The binder covers a mostly helical patch on its target, a polymerase beta nucleotidyltransferase domain-containing protein from Campylobacterota. Aromatic and aliphatic side chains lie among charged ones here, and a short loop completes the surface.

The target sequence: MINKNIIIQELKNIKPLYEKEGIILVGLFGSYAQDKQHQFSDIDIAYKMDYKKFSQKYKDGFSKLLRIDAIKNELTDRFKTRVDLVPDENKKLFDRLLYV

The starting binder, a nanobody (VHH): QWQLVESGGGLVQAGGSLRLSCTASGRIPNFAGTGWYRQTAGNEREWVAFILASGIINYADSVKGRFTISRDNAKNTVYLQMNSLKPEDTAVYYCARAKYVPSDPSFDYYWGQGTPVTVSS

In silico complex, binder last:
């Protein structure tokens, strides 16, 4: 079973790729960050948006969320486990955030 | 290849309601979501609402609480229920359907021809 150390290392490896389009991977939280995951647990990843950079290609709310959903799918394929991407705007959601 | 048919537009008095429909003529491979846009003369198209294939829904601030997006997958149709209409809602409304491009991190968008909505005071 994939664990938090493997996830964090892979997120660090790919972080620069998404930063080029304006999506900044911040860290891992949730059950995988706390070693409480089971076979149906989602990998919960916090992100930030560089609004100016991301808006260069994705001009409106529809196109932006379409791209975020596509990134979620790319990460799900990479980890072979469902990934949830959550904006880094509410620190209460990120108890025990492991930074990348 | 796929045709999108919008319907349900027309003339309505302020405070009234309309329901727009967007029906696709066939299955859309790699379907990502449906968005509604509107446009007045001389302006860029403005995003109004969307529903992703996953079921995630959102609205522009100007229509929250008044407009509701929904879908009927059996009919390949997305609806926009527009209530409490105001004169500033007057526009041509466009349905856009998006699909993922597997070899490119972009999307192909397919647009309807638009359905005019006029809200009189």
């Amino acid at each position: 079973m994939i664990n938090k150390n493997i996830i964090i290392q892979e997120l660090k490896n790919i972080k620069p790729l998404y930063e080029k389009e304006g999506i900044i991977l911040v860290g891992l939280f949730g059950s995988y960050a706390q070693d409480k995951q089971h076979q149906f647990s989602d990998i919960d990843i916090a992100y930030k948006m560089d609004y100016k950079k991301f808006s260069q290609k994705y001009k409106d709310g529809f196109s932006k969320l379409l791209r975020i959903d596509a990134i979620k799918n790319e990460l799900t394929d990479r980890f072979k486990t469902r990934v949830d991407l959550v904006p880094d705007e509410n620190k209460k959601l990120f108890d025990r955030l492991l930074y990348v | 290849q796929w045709q999108l048919v919008e319907s349900g537009g027309g003339l309505v008095q302020a405070g009234g309601s309309l329901r727009l429909s967007c029906t696709a003529s066939g299955r859309i491979p790699n379907f990502a979501g449906t968005g509604w846009y509107r446009q007045t003369a001389g302006n860029e198209r403005e995003w109004v609402a969307f529903i992703l294939a996953s079921g995630i829904i959102n609205y522009a601030d100007s229509v929250k609480g008044r407009f509701t997006i929904s879908r009927d997958n059996a009919k390949n149709t997305v609806y926009l229920q527009m209530n409490s209409l105001k004169p500033e809602d007057t526009a041509v409304y466009y349905c856009a359907r998006a699909k993922y491009v597997p070899s490119d991190p972009s999307f192909d968008y397919y647009w309807g021809q638009g359905t005019p909505v006029t809200v009189s005071s």

The patch runs from target Lys57 to Glu74, with Tyr58 and Asp60 in the loop. Numbering is sequential along each chain and follows no antibody scheme; CDR1, CDR2 and CDR3 are the binder's variable loops. Every structure and every effect on binding is a computational judgement, and none has been measured. Each round makes one or two replacements in the parent sequence, the best design up to that point.

## Round 1: Leu52 to Met

Replacing binder Leu52 with Met, in CDR2, is predicted to be helpful. The starting design has no reliable placement on the target, whereas Met52 settles against target Phe62, Leu65, Leu66 and Asp69. Its flexible, unbranched side chain may adapt well to this largely nonpolar surface. This variant becomes the parent sequence.

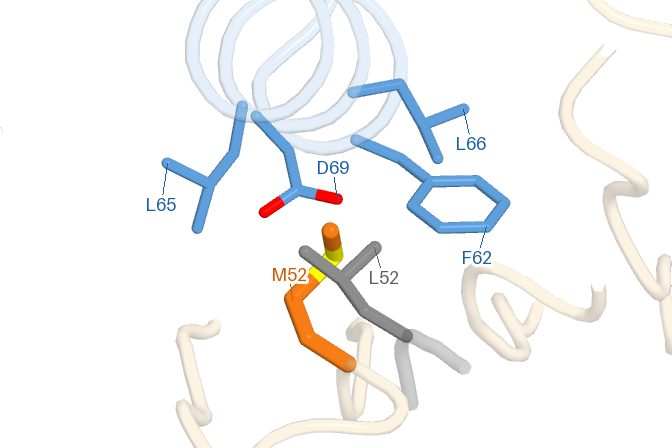
Leu52 to Met, with the old side chain in gray, the new one in orange, and target Phe62, Leu65, Leu66 and Asp69 in blue. These views use one predicted model apiece and draw its polar contacts as dashes; the discussion ignores those that don't recur across predictions.

## Round 2: Tyr100 to Thr, Phe107 to Thr

Changing Tyr100 to Thr and Phe107 to Thr, both in CDR3, gives a poorer predicted binder. In the parent sequence, Tyr100 rests on target Ala70, and Phe107 on target Leu66 and Arg67. The variant cannot be placed with confidence. Threonine is probably too short to cover what the rings cover, though either replacement could be responsible.

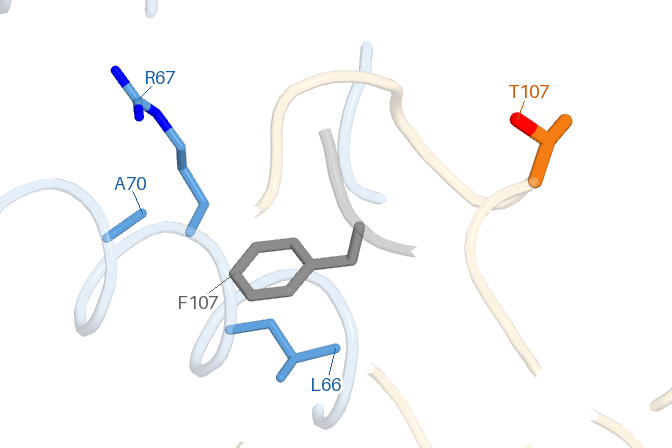
Phe107 to Thr, laid onto the parent pose, with target Leu66, Arg67 and Ala70.

## Round 3: Gly35 to Trp

In CDR1, Gly35 to Trp is predicted to be very harmful. Gly35 just grazes target Phe62, and with tryptophan no dependable binding mode emerges. Having no side chain, glycine may leave room for the target's ring that a bulky indole would fill.

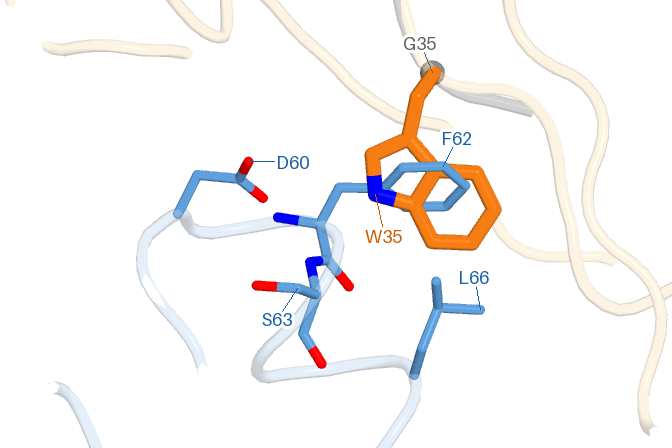
Gly35 to Trp, laid onto the parent pose, with target Asp60, Phe62, Ser63 and Leu66.

## Round 4: Thr34 to Ile

Thr34 to Ile, also in CDR1, makes a much poorer predicted binder. Thr34 has only marginal contact with target Phe62, which does not explain why the variant's placement becomes uncertain. Isoleucine adds bulk and removes a hydroxyl, perhaps disturbing the binder's own structure.

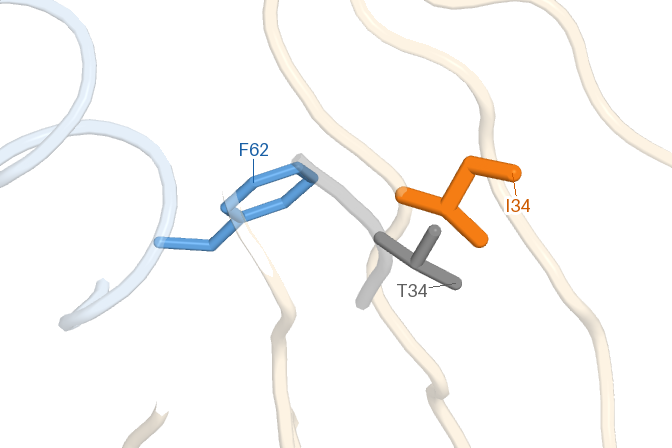
Thr34 to Ile beside target Phe62.

## Round 5: Gly35 to Arg

The CDR1 replacement Gly35 to Arg is predicted to be strongly harmful. Glycine's light touch on target Phe62 gives way to a complex with no settled geometry. Arginine and tryptophan differ in chemistry but are both large, so crowding is the simplest inference.

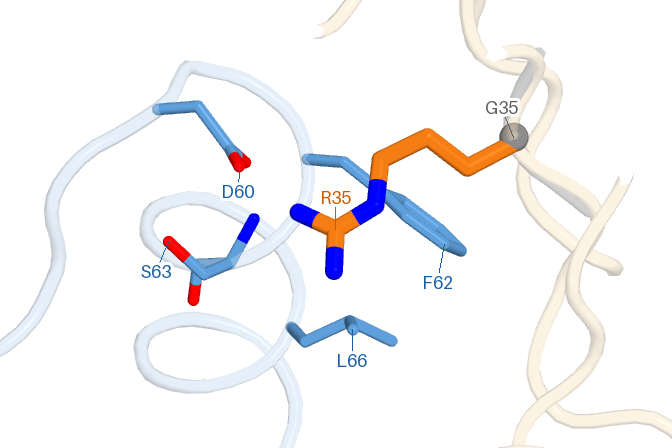
Gly35 to Arg, overlaid on the parent pose, with target Asp60, Phe62, Ser63 and Leu66.

## Round 6: Tyr109 to Ala

With Tyr109 to Ala in CDR3, the design is a far poorer predicted binder. Tyr109 lies against target Phe62 and Leu66, while the alanine variant finds no convincing position. A methyl group presumably cannot stand in for a broad aromatic face against these hydrophobic residues.

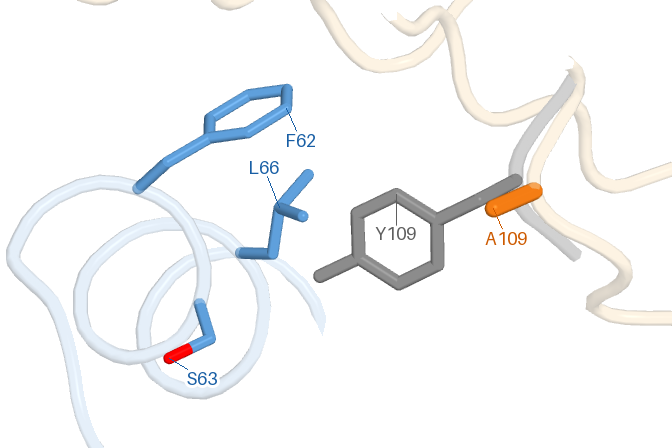
Tyr109 to Ala, overlaid on the parent pose, with target Phe62, Ser63 and Leu66.

## Round 7: Met52 to Leu, Asn58 to Gly

Together, Met52 to Leu and Asn58 to Gly in CDR2 are predicted to be harmless, with no clear gain either. Leu52 meets target Phe62, Leu65, Leu66 and Asp69, just as methionine does, and binder position 58 makes no lasting contact in either form. Elsewhere, binder Pro105 gains a backbone hydrogen bond to target Tyr58.

Leucine can therefore serve at position 52, at least alongside Gly58, so round 1 does not show a strict need for methionine. The parent sequence keeps Met52 and Asn58.

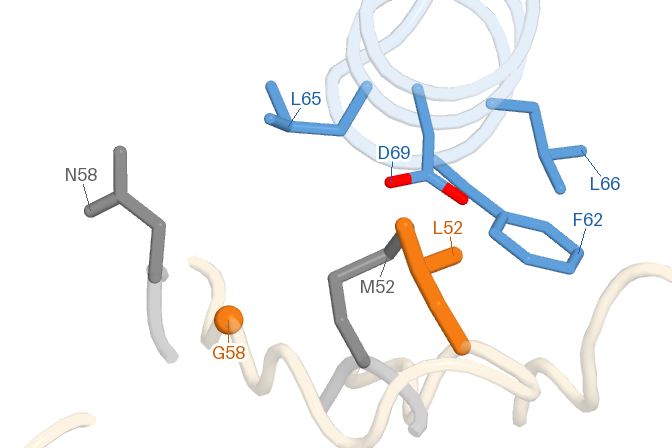
Met52 to Leu and Asn58 to Gly, with target Phe62, Leu65, Leu66 and Asp69.

## Round 8: Ile28 to Thr, Pro29 to Val

The CDR1 pair Ile28 to Thr and Pro29 to Val is predicted to be harmful. Neither original residue touches the target consistently, so contacts do not account for the variant's uncertain placement. Losing proline's rigidity or isoleucine's hydrophobic bulk might alter the loop's shape.

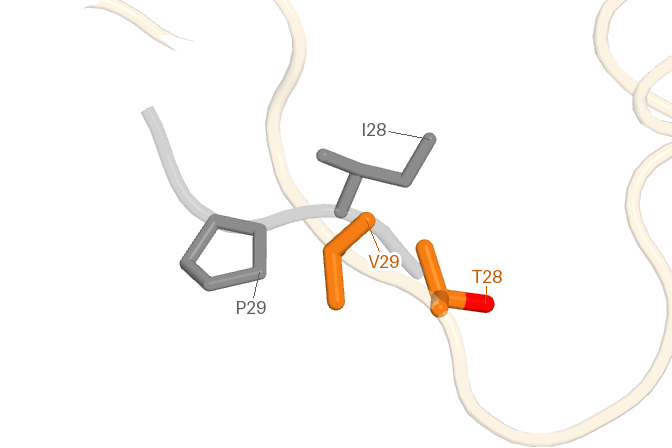
Ile28 to Thr and Pro29 to Val, laid onto the parent pose, with no target residue near enough to draw.

## Round 9: Ala32 to Leu, Ala96 to Val

Combining Ala32 to Leu in CDR1 with Ala96 to Val in CDR3 yields a much poorer predicted binder. Ala32 brushes target Leu66 and Ala96 brushes target Phe62; with both enlarged, the binder has no reliable position. Extra hydrophobic bulk may simply not fit, although the two effects cannot be separated.

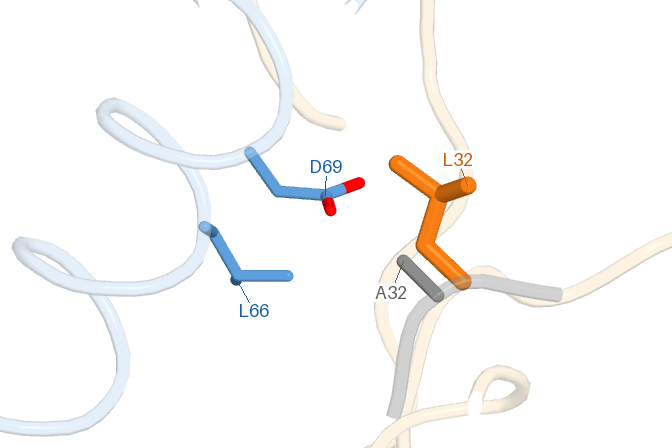
Ala32 to Leu beside target Leu66 and Asp69.

## Round 10: Met52 to Phe, Ile56 to Leu

In CDR2, Met52 to Phe with Ile56 to Leu is predicted to be very harmful. Met52 spans target Phe62, Leu65, Leu66 and Asp69, and Ile56 leans on target Leu65, but the variant docks unconvincingly. Both replacements remain hydrophobic, which points to shape: a rigid ring at 52, a shifted branch at 56, or both.

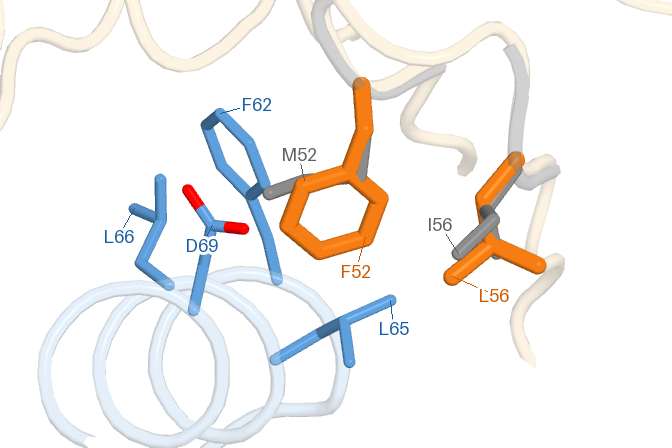
Met52 to Phe and Ile56 to Leu, overlaid on the parent pose, with target Phe62, Leu65, Leu66 and Asp69.

## Round 11: Ala96 to Tyr

At the base of CDR3, Ala96 to Tyr produces a far poorer predicted binder. Alanine only just reaches target Phe62, and with tyrosine the arrangement of the two proteins is uncertain. This single replacement suggests that position 96 lacks room for a large ring.

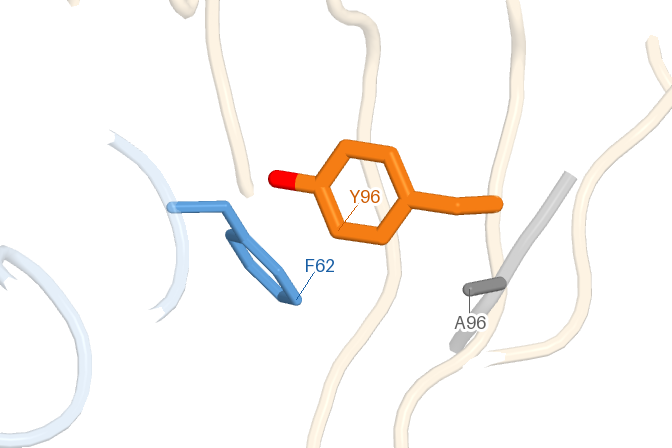
Ala96 to Tyr beside target Phe62.

## Round 12: Gly35 to Asn, Phe50 to Leu

Gly35 to Asn in CDR1, paired with Phe50 to Leu in CDR2, is predicted to be strongly harmful. Gly35 skims target Phe62, and Phe50 covers target Gly61, Phe62 and Leu65; the variant has no trustworthy placement. Rounds 3 and 5 make the loss of glycine a plausible cause, but Leu50 is not tested alone.

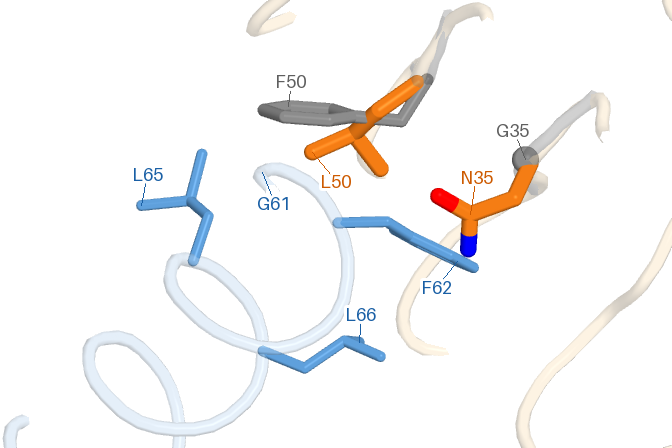
Gly35 to Asn and Phe50 to Leu, laid onto the parent pose, with target Gly61, Phe62, Leu65 and Leu66.

## Round 13: Ala98 to Val

Changing Ala98 to Val in CDR3 gives a poorer predicted binder. Ala98 nestles against target Phe62 and Leu66, and with valine the binding mode is no longer well defined. The fit is probably already close, leaving little space for additional methyl groups.

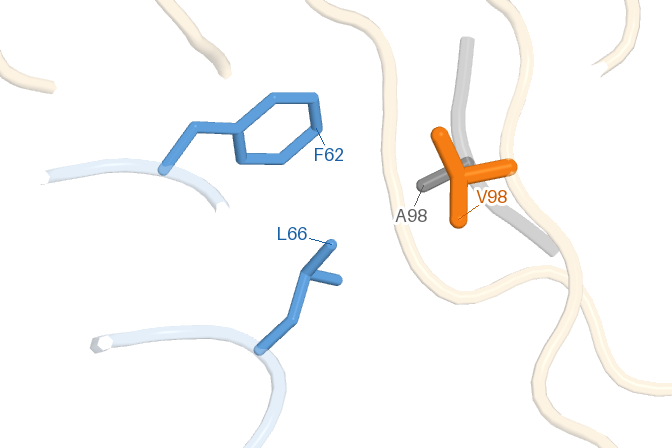
Ala98 to Val beside target Phe62 and Leu66.

## Round 14: Phe50 to Val

In CDR2, Phe50 to Val is predicted to be very helpful. Phe50 contacts target Gly61, Phe62 and Leu65, whereas Val50 contacts only Phe62. Binder Trp47, in the framework, also loses its packing against that ring.

Lost contacts do not by themselves explain a gain. One possibility is that compact valine lets target Phe62 sit more comfortably while keeping its surroundings nonpolar. Val50 joins Met52 in the parent sequence.

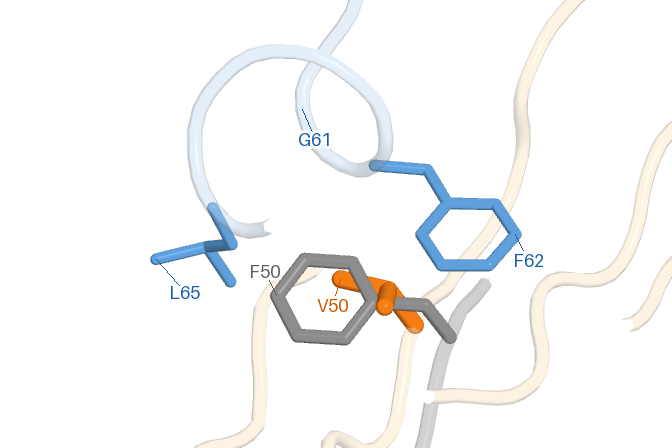
Phe50 to Val with target Gly61, Phe62 and Leu65.

## Round 15: Pro105 to Ala, Phe107 to Leu

Pro105 to Ala and Phe107 to Leu, both in CDR3, make a better predicted binder. Pro105 scarcely meets target Arg67, while Ala105 forms a backbone hydrogen bond to target Lys57. Phe107 lies on target Leu66 and Ala70 in this parent; Leu107 keeps Leu66 and trades Ala70 for Tyr58 and Ser63. Binder Tyr100 also gains packing against target Arg67.

Removing proline's constraint may let the loop shift, and leucine may suit the new position, but the credit belongs to the pair. Both replacements enter the parent sequence.

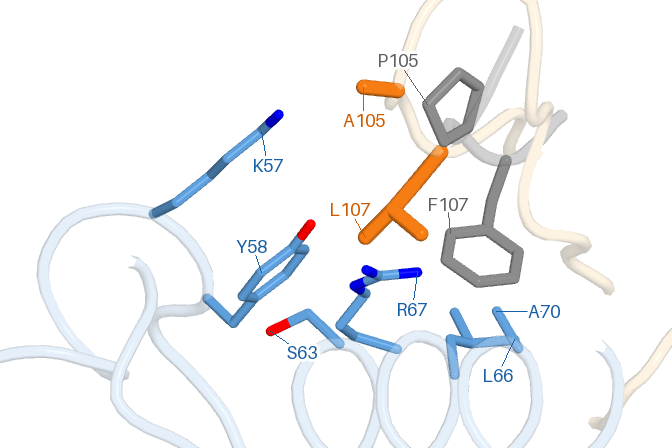
Pro105 to Ala and Phe107 to Leu, with target Lys57, Tyr58, Ser63, Leu66, Arg67 and Ala70.

## Round 16: Leu107 to Asp

The CDR3 replacement Leu107 to Asp is predicted to be harmful. Leucine sits against target Tyr58, Ser63 and Leu66, but aspartate holds no stable contact. Binder Tyr100 loses its packing on target Arg67, and binder Ala105 its hydrogen bond to target Lys57. A carboxylate is costly to bury, and the wider losses suggest that leucine helps anchor the loop.

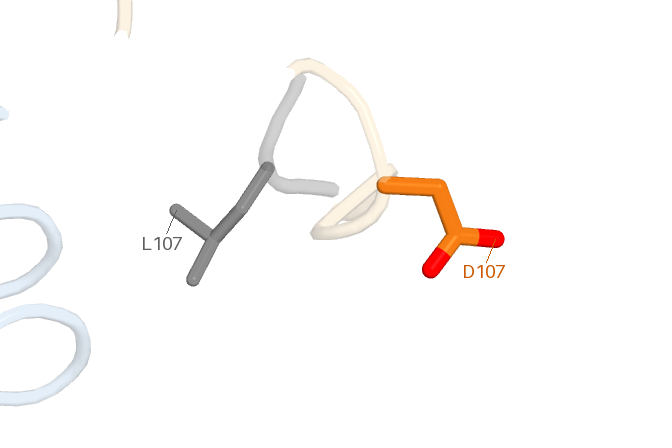
Leu107 to Asp, with the parent binder laid onto the new pose and no target residue near enough to draw.

## Round 17: Ala98 to Glu

With Ala98 to Glu in CDR3, the design is a much poorer predicted binder. Alanine's fit against target Phe62 and Leu66 gives way to an uncertain complex. Glutamate adds bulk, as valine does, and also brings charge to a nonpolar spot, which may explain the larger penalty.

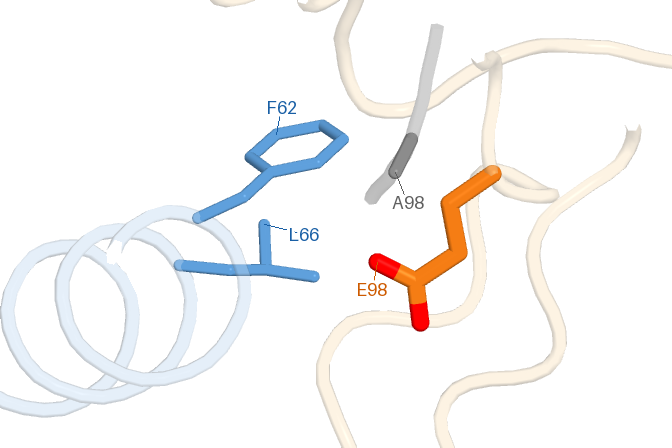
Ala98 to Glu beside target Phe62 and Leu66.

## What this target wants from a binder

The best design comes from round 15 and carries Phe50 to Val, Leu52 to Met, Pro105 to Ala and Phe107 to Leu. It is a far better predicted binder than the start, with a confidently modelled interface.

The final sequence: QWQLVESGGGLVQAGGSLRLSCTASGRIPNFAGTGWYRQTAGNEREWVAVIMASGIINYADSVKGRFTISRDNAKNTVYLQMNSLKPEDTAVYYCARAKYVPSDASLDYYWGQGTPVTVSS

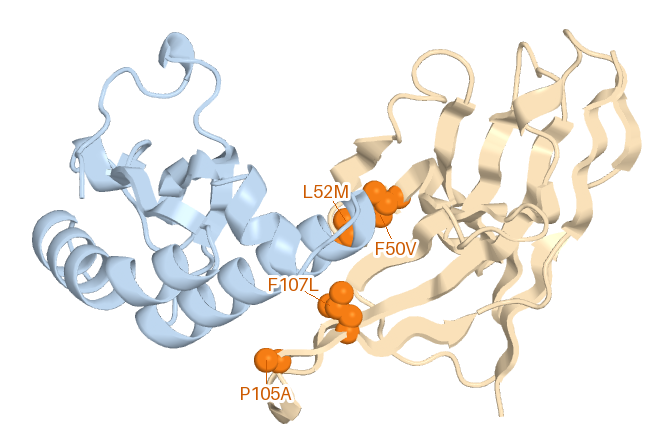
The whole final complex, with the target in pale blue, the binder in pale orange and the side chains that differ from the start as orange spheres.

The predictions favor a close, nonpolar fit around target Phe62, Leu65 and Leu66. Binder Val50, Met52, Ala98 and Tyr109 gather around the phenylalanine, while Ile56 covers target Leu65. Position 50 does much better with compact valine than with phenylalanine, and position 109 with its aromatic ring than with alanine. Position 52 suits methionine, or leucine when paired with binder Gly58.

Around this core, the favored design mixes packing with hydrogen bonds. Hydrophobic Leu107 of the binder reaches target Tyr58, Ser63 and Leu66, and Ala105 makes its backbone bond to target Lys57. Binder Tyr100 hydrogen-bonds to target Arg67 and rests on Ala70. The framework contributes too, although these positions are untested: Tyr37 hydrogen-bonds to target Asp60 and touches Phe62, and Trp47 lies against target Asp60 and Gly61.

The predictions also favor keeping binder Gly35, Ala96 and Ala98 small, apparently to leave room for target Phe62. They argue against negative charge at 98 or 107, isoleucine at 34, and the paired replacements tried at 28 and 29, 52 and 56, and 100 and 107. Above all, they favor giving the target's phenylalanine a hydrophobic pocket without crowding it.